# Designing a minibinder against a phage protein

The target is a phage protein, or possibly one domain of it. Its binding site consists largely of strands, bordered by loops and a helix.

Target sequence: MGTLTIDGKNKILATLTPTTIVLHNVDPTADPTANKVTQPVAIYFSEPNNGLIASEDTVNITVPASATVSHYSLWDANDKCVATGALSSPQFFAEEGIYVIASVSVDLNK

Starting 65-residue minibinder: LEEEAERIAEEEMDEDYDSSEYTRSRTQLLRDSDGRPFYLVNFNKQDGNDISIYFFIIFAEDLEN

The two are predicted to dock like this:
Amino acid sequence: MGTLTIDGKNKILATLTPTTIVLHNVDPTADPTANKVTQPVAIYFSEPNNGLIASEDTVNITVPASATVSHYSLWDANDKCVATGALSSPQFFAEEGIYVIASVSVDLNK
Amino acid sequence: LEEEAERIAEEEMDEDYDSSEYTRSRTQLLRDSDGRPFYLVNFNKQDGNDISIYFFIIFAEDLEN
């Protein structure tokens, strides 16, 4: 029965952990580069703790005026899209504002 | 084999979460330092303003039984 070594787990966390988030006004799953509403915003993570890593602070994403955000995409250090999803509360920004992601976490212990 | 790995990972997620709460984002076939292939199955969910990503590791040799 195979399991990843500690070195294998650390490589996954170092390589495949998302580093930026982008918000979209359309589901980006089919084409994550399309319909971007925001610039890529960096996610800063603390040190891993037993296969769990989490962002150090909130991720504050500037949204331009007259824009709607409804979905997100997450990108790794190799510019590969790791994940997409729907925001819990899609929001229209009549004026430039901040959409706040409270935390981003990655759990490898499942 | 990829589909079987995804099914196993979804069963593990369903133990803790309802399927409407998460999305399977992608599955990758990777190799460890000894060259042994495994599937990395990614799920993500959002709870309010928190985004959680779950990785499941399923070695390909475990699916061939």

The binder's third strand pairs with the backbone of target Ser103, Ser105 and Asp107, while its first two strands lie against the region around target Val82. All structures here are predicted, and every verdict on binding is computed from them, not measured.

Each variant is made from, and compared with, the current lead, initially the starting design. Residues belong to the binder unless marked as the target's.

## Asn44→Ile + Ile51→Asp + Tyr54→Glu

Problem: What follows from making position 44 hydrophobic and third-strand positions 51 and 54 acidic?

Solution: Predicted affinity barely changes, so the lead stays. The binder adopts a different pose, with Ile44 against target Leu87. Asp51 trades hydrophobic packing for hydrogen bonds to target Ser88 and Tyr99, while Glu54 sits near the like charge of target Asp107.

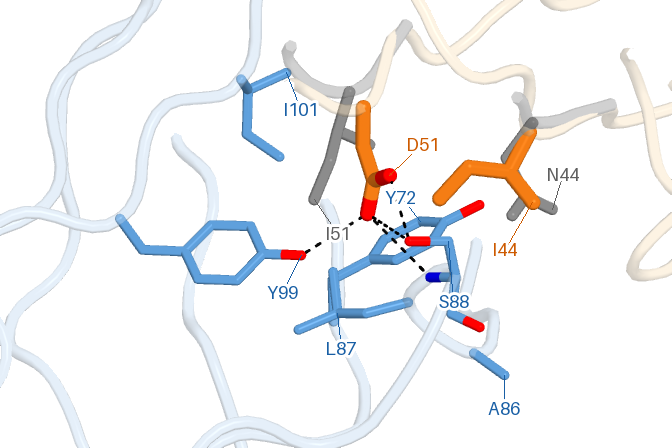
Ile51→Asp and Asn44→Ile near target Tyr72, Ser88 and Tyr99, with the old binder laid onto the new pose (old side chains gray, new orange, target residues blue). Only one of the repeated predictions is pictured each time, with dashes for its possible hydrogen bonds; the text follows the consensus of the predictions, so the two can differ.

## Asp62→Thr

Problem: Does removing this loop's charge at position 62 matter?

Solution: The variant ties in silico and is set aside. Asp62 grazes target Met1 and Gly2; Thr62 rests on target Met1, apparently to little effect.

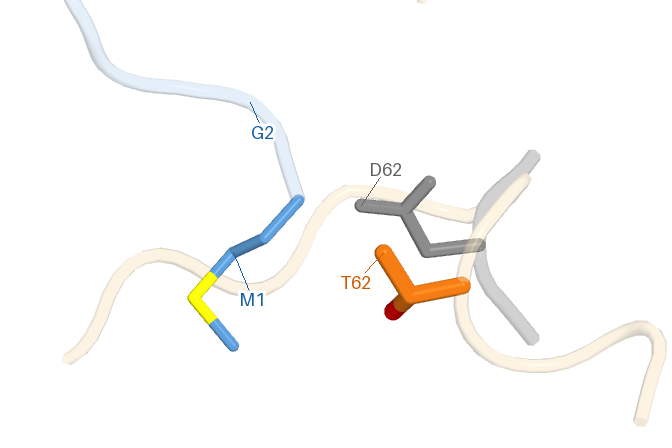
Asp62→Thr beside target Met1 and Gly2.

## Asp16→Glu + Ser25→Ala + Asn42→Gln

Problem: What if two polar side chains lengthen and Ser25 loses its hydroxyl?

Solution: No affinity change is expected, and the lead stands. Glu16, in the helix, keeps the salt bridge to target Lys110. Ala25 loses serine's hydrogen bond to target Val82, while Gln42 picks up packing on target Ala83.

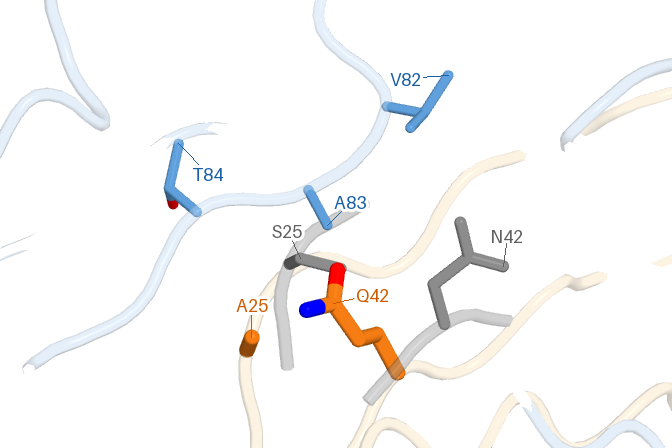
Ser25→Ala and Asn42→Gln by target Val82, Ala83 and Thr84.

## Ser25→Gly + Arg26→Met + Phe56→Glu

Problem: How do first-strand glycine and methionine fare alongside a third-strand glutamate?

Solution: This variant outperforms in silico and becomes the current lead. Arg26 hydrogen-bonded to target Cys81; Met26 instead lies across target Cys81, Val82 and Ala83, a nonpolar patch that plausibly suits it. Gly25 makes little contact, and Glu56 meets target Lys110 as phenylalanine did. No single mutation can be credited.

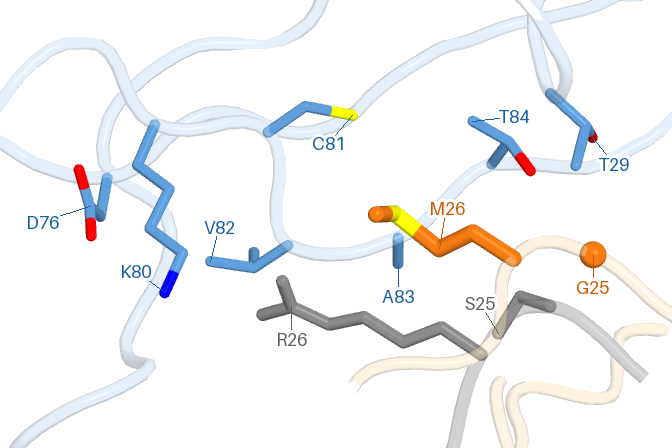
Arg26→Met and Ser25→Gly against target Cys81 through Thr84.

## Asn49→Pro

Problem: How does the loop before the third strand respond to proline?

Solution: The prediction is level, leaving the lead in place. Pro49 retains both the packing and the backbone hydrogen bond with target Ala102, suggesting that asparagine's side-chain amide is dispensable.

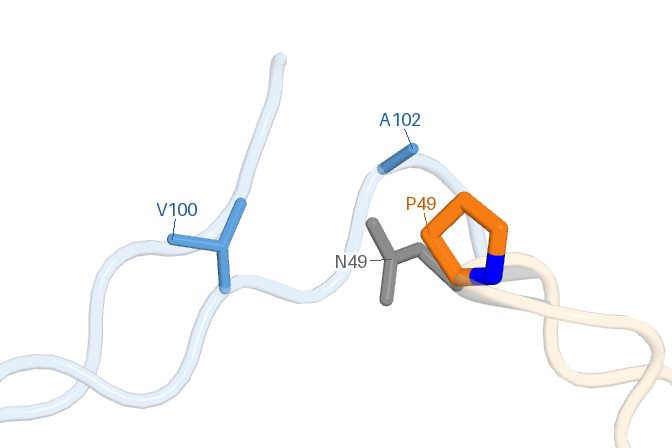
Asn49→Pro beside target Val100 and Ala102.

## Gly25→Arg

Problem: What does a long, positive side chain do here?

Solution: It brings a predicted loss and is dropped. Arg25 forms a salt bridge with target Asp27, but Met26 loses its packing on target Cys81 and Val82. The new bridge may not repay that disturbance.

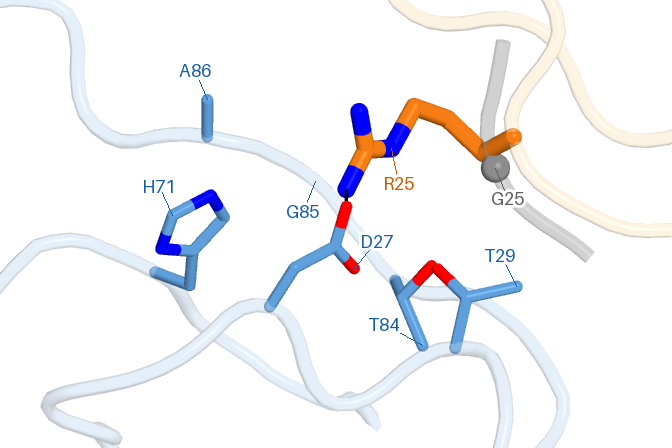
Gly25→Arg near target Asp27, Thr84 and Gly85.

## Leu30→Ile

Problem: Does side-chain branching matter at this first-strand position?

Solution: Expected affinity holds steady, and leucine stays. Ile30 gives up leucine's contact with target Leu16, which therefore seems to contribute little.

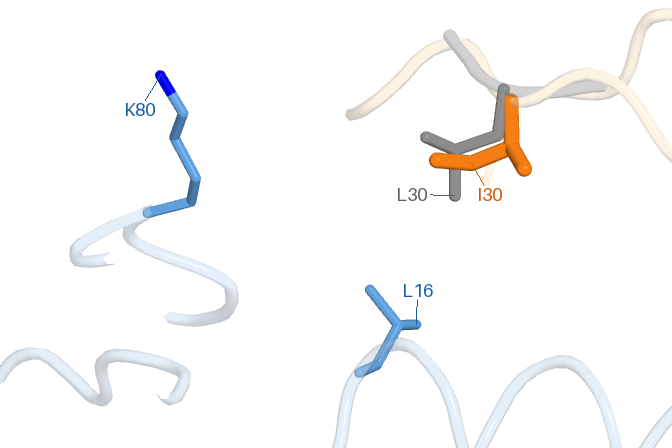
Leu30→Ile near target Leu16 and Lys80.

## Glu4→Gln + Asn44→Ser + Tyr54→Ile

Problem: What comes of neutralizing a helix residue and shrinking two strand residues?

Solution: The combination is expected to enhance affinity and takes the lead. Ser44 hydrogen-bonds to target Tyr72, replacing asparagine's bonds to target Thr84 and Ala86. Position 54 shifts from target Asp107 to Asn109, whose backbone now pairs with Phe55. Position 4 stays off the interface. Individual contributions remain unresolved.

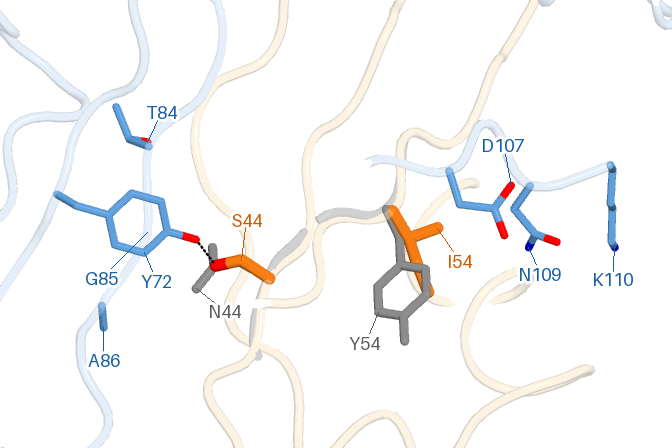
Asn44→Ser and Tyr54→Ile with target Tyr72, Asp107 and Asn109.

## Gln28→His

Problem: How does a ring compare with an amide in the first strand?

Solution: The variant is expected to be a stronger binder and is carried forward. His28 preserves the hydrogen bond to the backbone of target Val82 and also packs against that residue. The ring probably helps by doing both jobs.

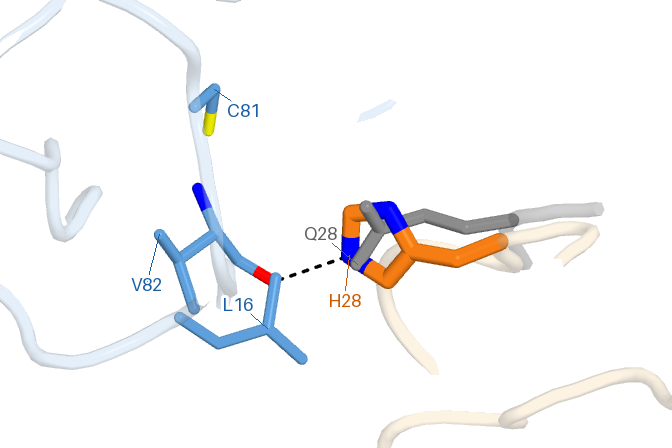
Gln28→His beside target Cys81 and Val82.

## Thr23→Val + Gly25→Lys + Phe55→His

Problem: What happens with valine and lysine in the first strand and a more polar ring in the third?

Solution: The variant underperforms badly in silico and is discarded. Val23 makes no lasting contact. Lys25 reaches target Asp27, as arginine did, while His55 keeps its backbone pairing but loses phenylalanine's packing on target Val106. Either of these last two could be costly.

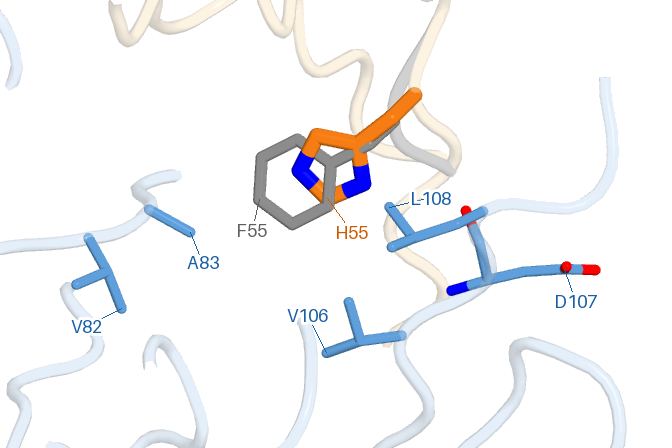
Phe55→His near target Val106, Asp107 and Leu108.

## Gly25→Pro + Glu56→Val + Glu61→Gln

Problem: What is the effect of a strand proline and two fewer negative charges?

Solution: A large predicted loss rules this variant out. Pro25 makes no lasting contact and may distort its strand. Val56 cannot keep the salt bridge that Glu56 now forms with target Lys110, and loop position 61 remains peripheral. The causes cannot be separated.

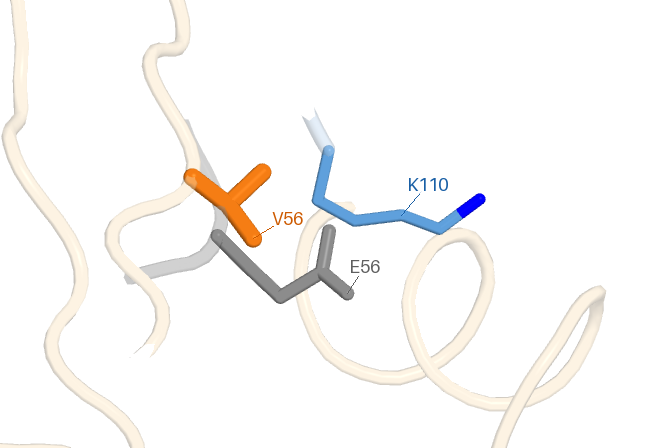
Glu56→Val beside target Lys110.

## Gly25→Ala

Problem: How much difference does one methyl group make?

Solution: It is expected to reduce affinity sharply, so glycine stays. Ala25 touches target Ala83, but Met26 loses target Ala83 and Thr84, and His28 loses its hydrogen bond to target Val82. Glycine probably lets these neighbors settle into place. Alanine's earlier neutral showing came in place of serine, before Met26 and His28 were present.

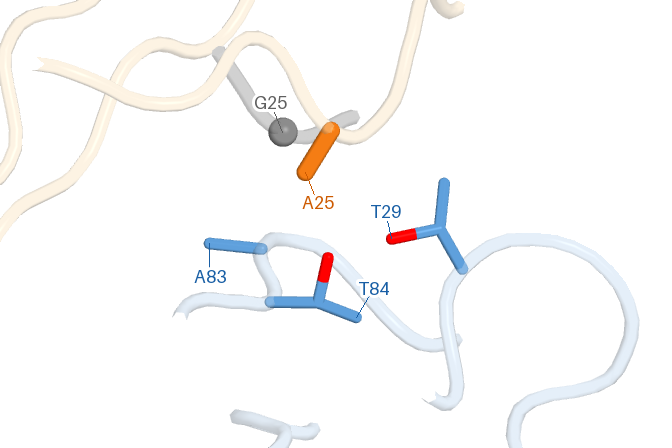
Gly25→Ala near target Thr29, Ala83 and Thr84.

## Asp16→Glu + Ile53→Glu + Glu56→Asp

Problem: What if two acids swap lengths and another enters the third strand?

Solution: The result is a computed draw, and the lead is unchanged. The salt bridge to target Lys110 passes from position 56 to Glu16. Glu53 keeps isoleucine's backbone pairing, packs on target Leu74 and Val106, and hydrogen-bonds to target Tyr72, perhaps offsetting the cost of placing a charge there.

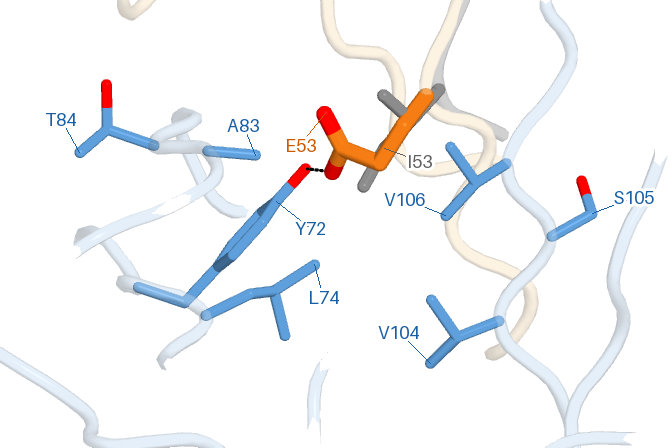
Ile53→Glu among target Tyr72, Leu74 and Val106.

## Ile51→Arg + Ser52→Asp + Glu61→Asp

Problem: How do opposite charges at the third strand's start fare, together with a shorter loop acid?

Solution: This is expected to be a much weaker binder and is not kept. Arg51 gains hydrogen bonds to target Ser88 and Tyr99 but loses isoleucine's packing on target Ile101. Asp52 bonds to target Ser105, and Asp61 loses a marginal contact. Burying charge may be the cost, though no mutation is tested alone.

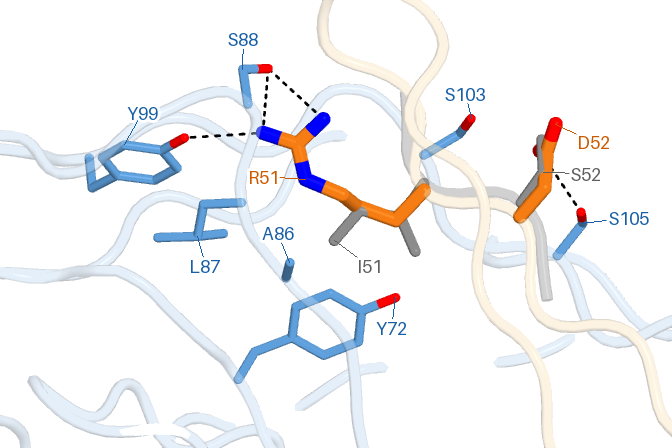
Ile51→Arg and Ser52→Asp near target Ser88, Tyr99 and Ser105.

## Ile54→Tyr

Problem: What does restoring the original tyrosine do?

Solution: It yields a predicted gain and becomes the current lead. Ile54 lay against target Lys110; Tyr54 packs on target Asp107, and Ile53 regains target Leu74. The ring may seat this strand better, suggesting that the earlier gain with Ile54 came from its companion mutations.

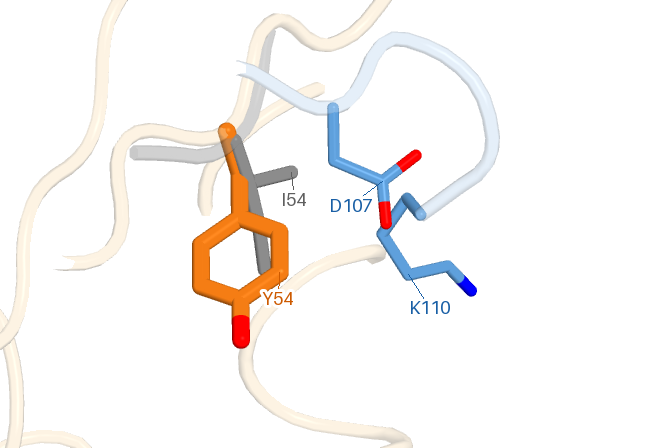
Ile54→Tyr beside target Asp107 and Lys110.

## Glu10→Ile + Glu12→Leu + Asn49→Pro

Problem: What do two hydrophobic helix residues do when combined with the loop proline?

Solution: The variant underperforms in silico and is set aside. Ile10 stays clear of the target, Leu12 loses the backbone hydrogen bond from position 12 to target Lys110, and Pro49 preserves its contacts. Since proline alone was neutral on an earlier lead, the helix mutations are the likelier cause.

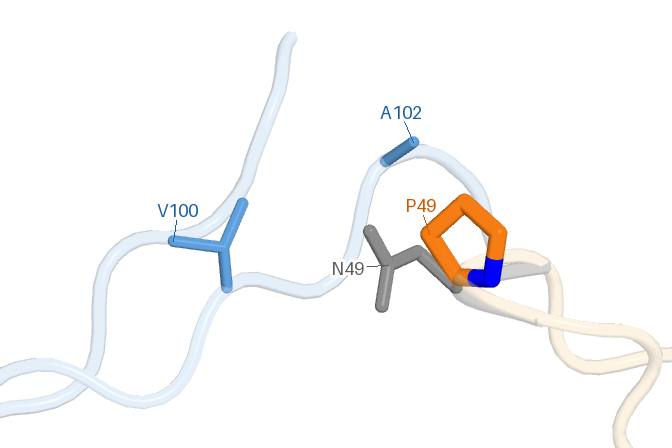
Asn49→Pro next to target Val100 and Ala102.

## What this target wants from a binder

The best design carries Glu4→Gln + Ser25→Gly + Arg26→Met + Gln28→His + Asn44→Ser + Phe56→Glu. It far outperforms the start in silico, with a confidently predicted interface.

Final sequence: LEEQAERIAEEEMDEDYDSSEYTRGMTHLLRDSDGRPFYLVNFSKQDGNDISIYFEIIFAEDLEN

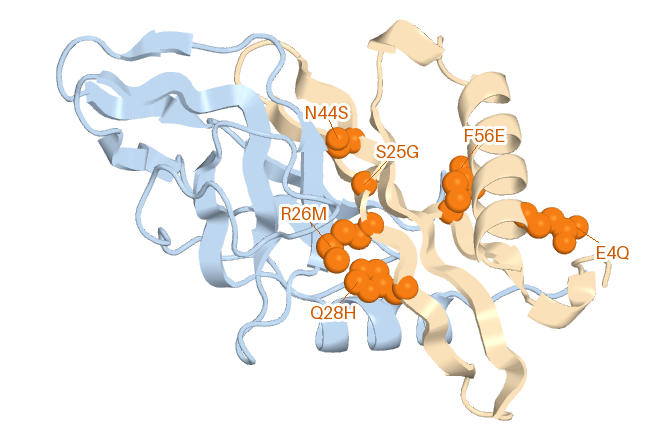
The final complex, with the target pale blue, the binder pale orange and side chains that differ from the start as orange spheres.

The predictions favor a third strand paired with target Ser103, Ser105 and Asp107. Its hydrophobic Ile51, Ile53, Phe55, Ile57 and Phe59 cover a surface running from target Tyr72 through Val106 and Leu108 to Leu4, although position 53 also accommodates glutamate in one combination. At position 54, tyrosine is preferred to isoleucine.

In the first strand, they favor glycine at 25, methionine at 26 over target Cys81 to Thr84, and histidine at 28 for both bonding and packing with target Val82. The better designs also keep an acid, at 16 or 56, near target Lys110.

The clearest thing to avoid is a side chain at 25 once Met26 is present, even one that adds a salt bridge. Charging positions 51 and 52 together, putting histidine at 55 and replacing the helix glutamates with hydrophobic residues also accompany predicted losses, though only in combinations.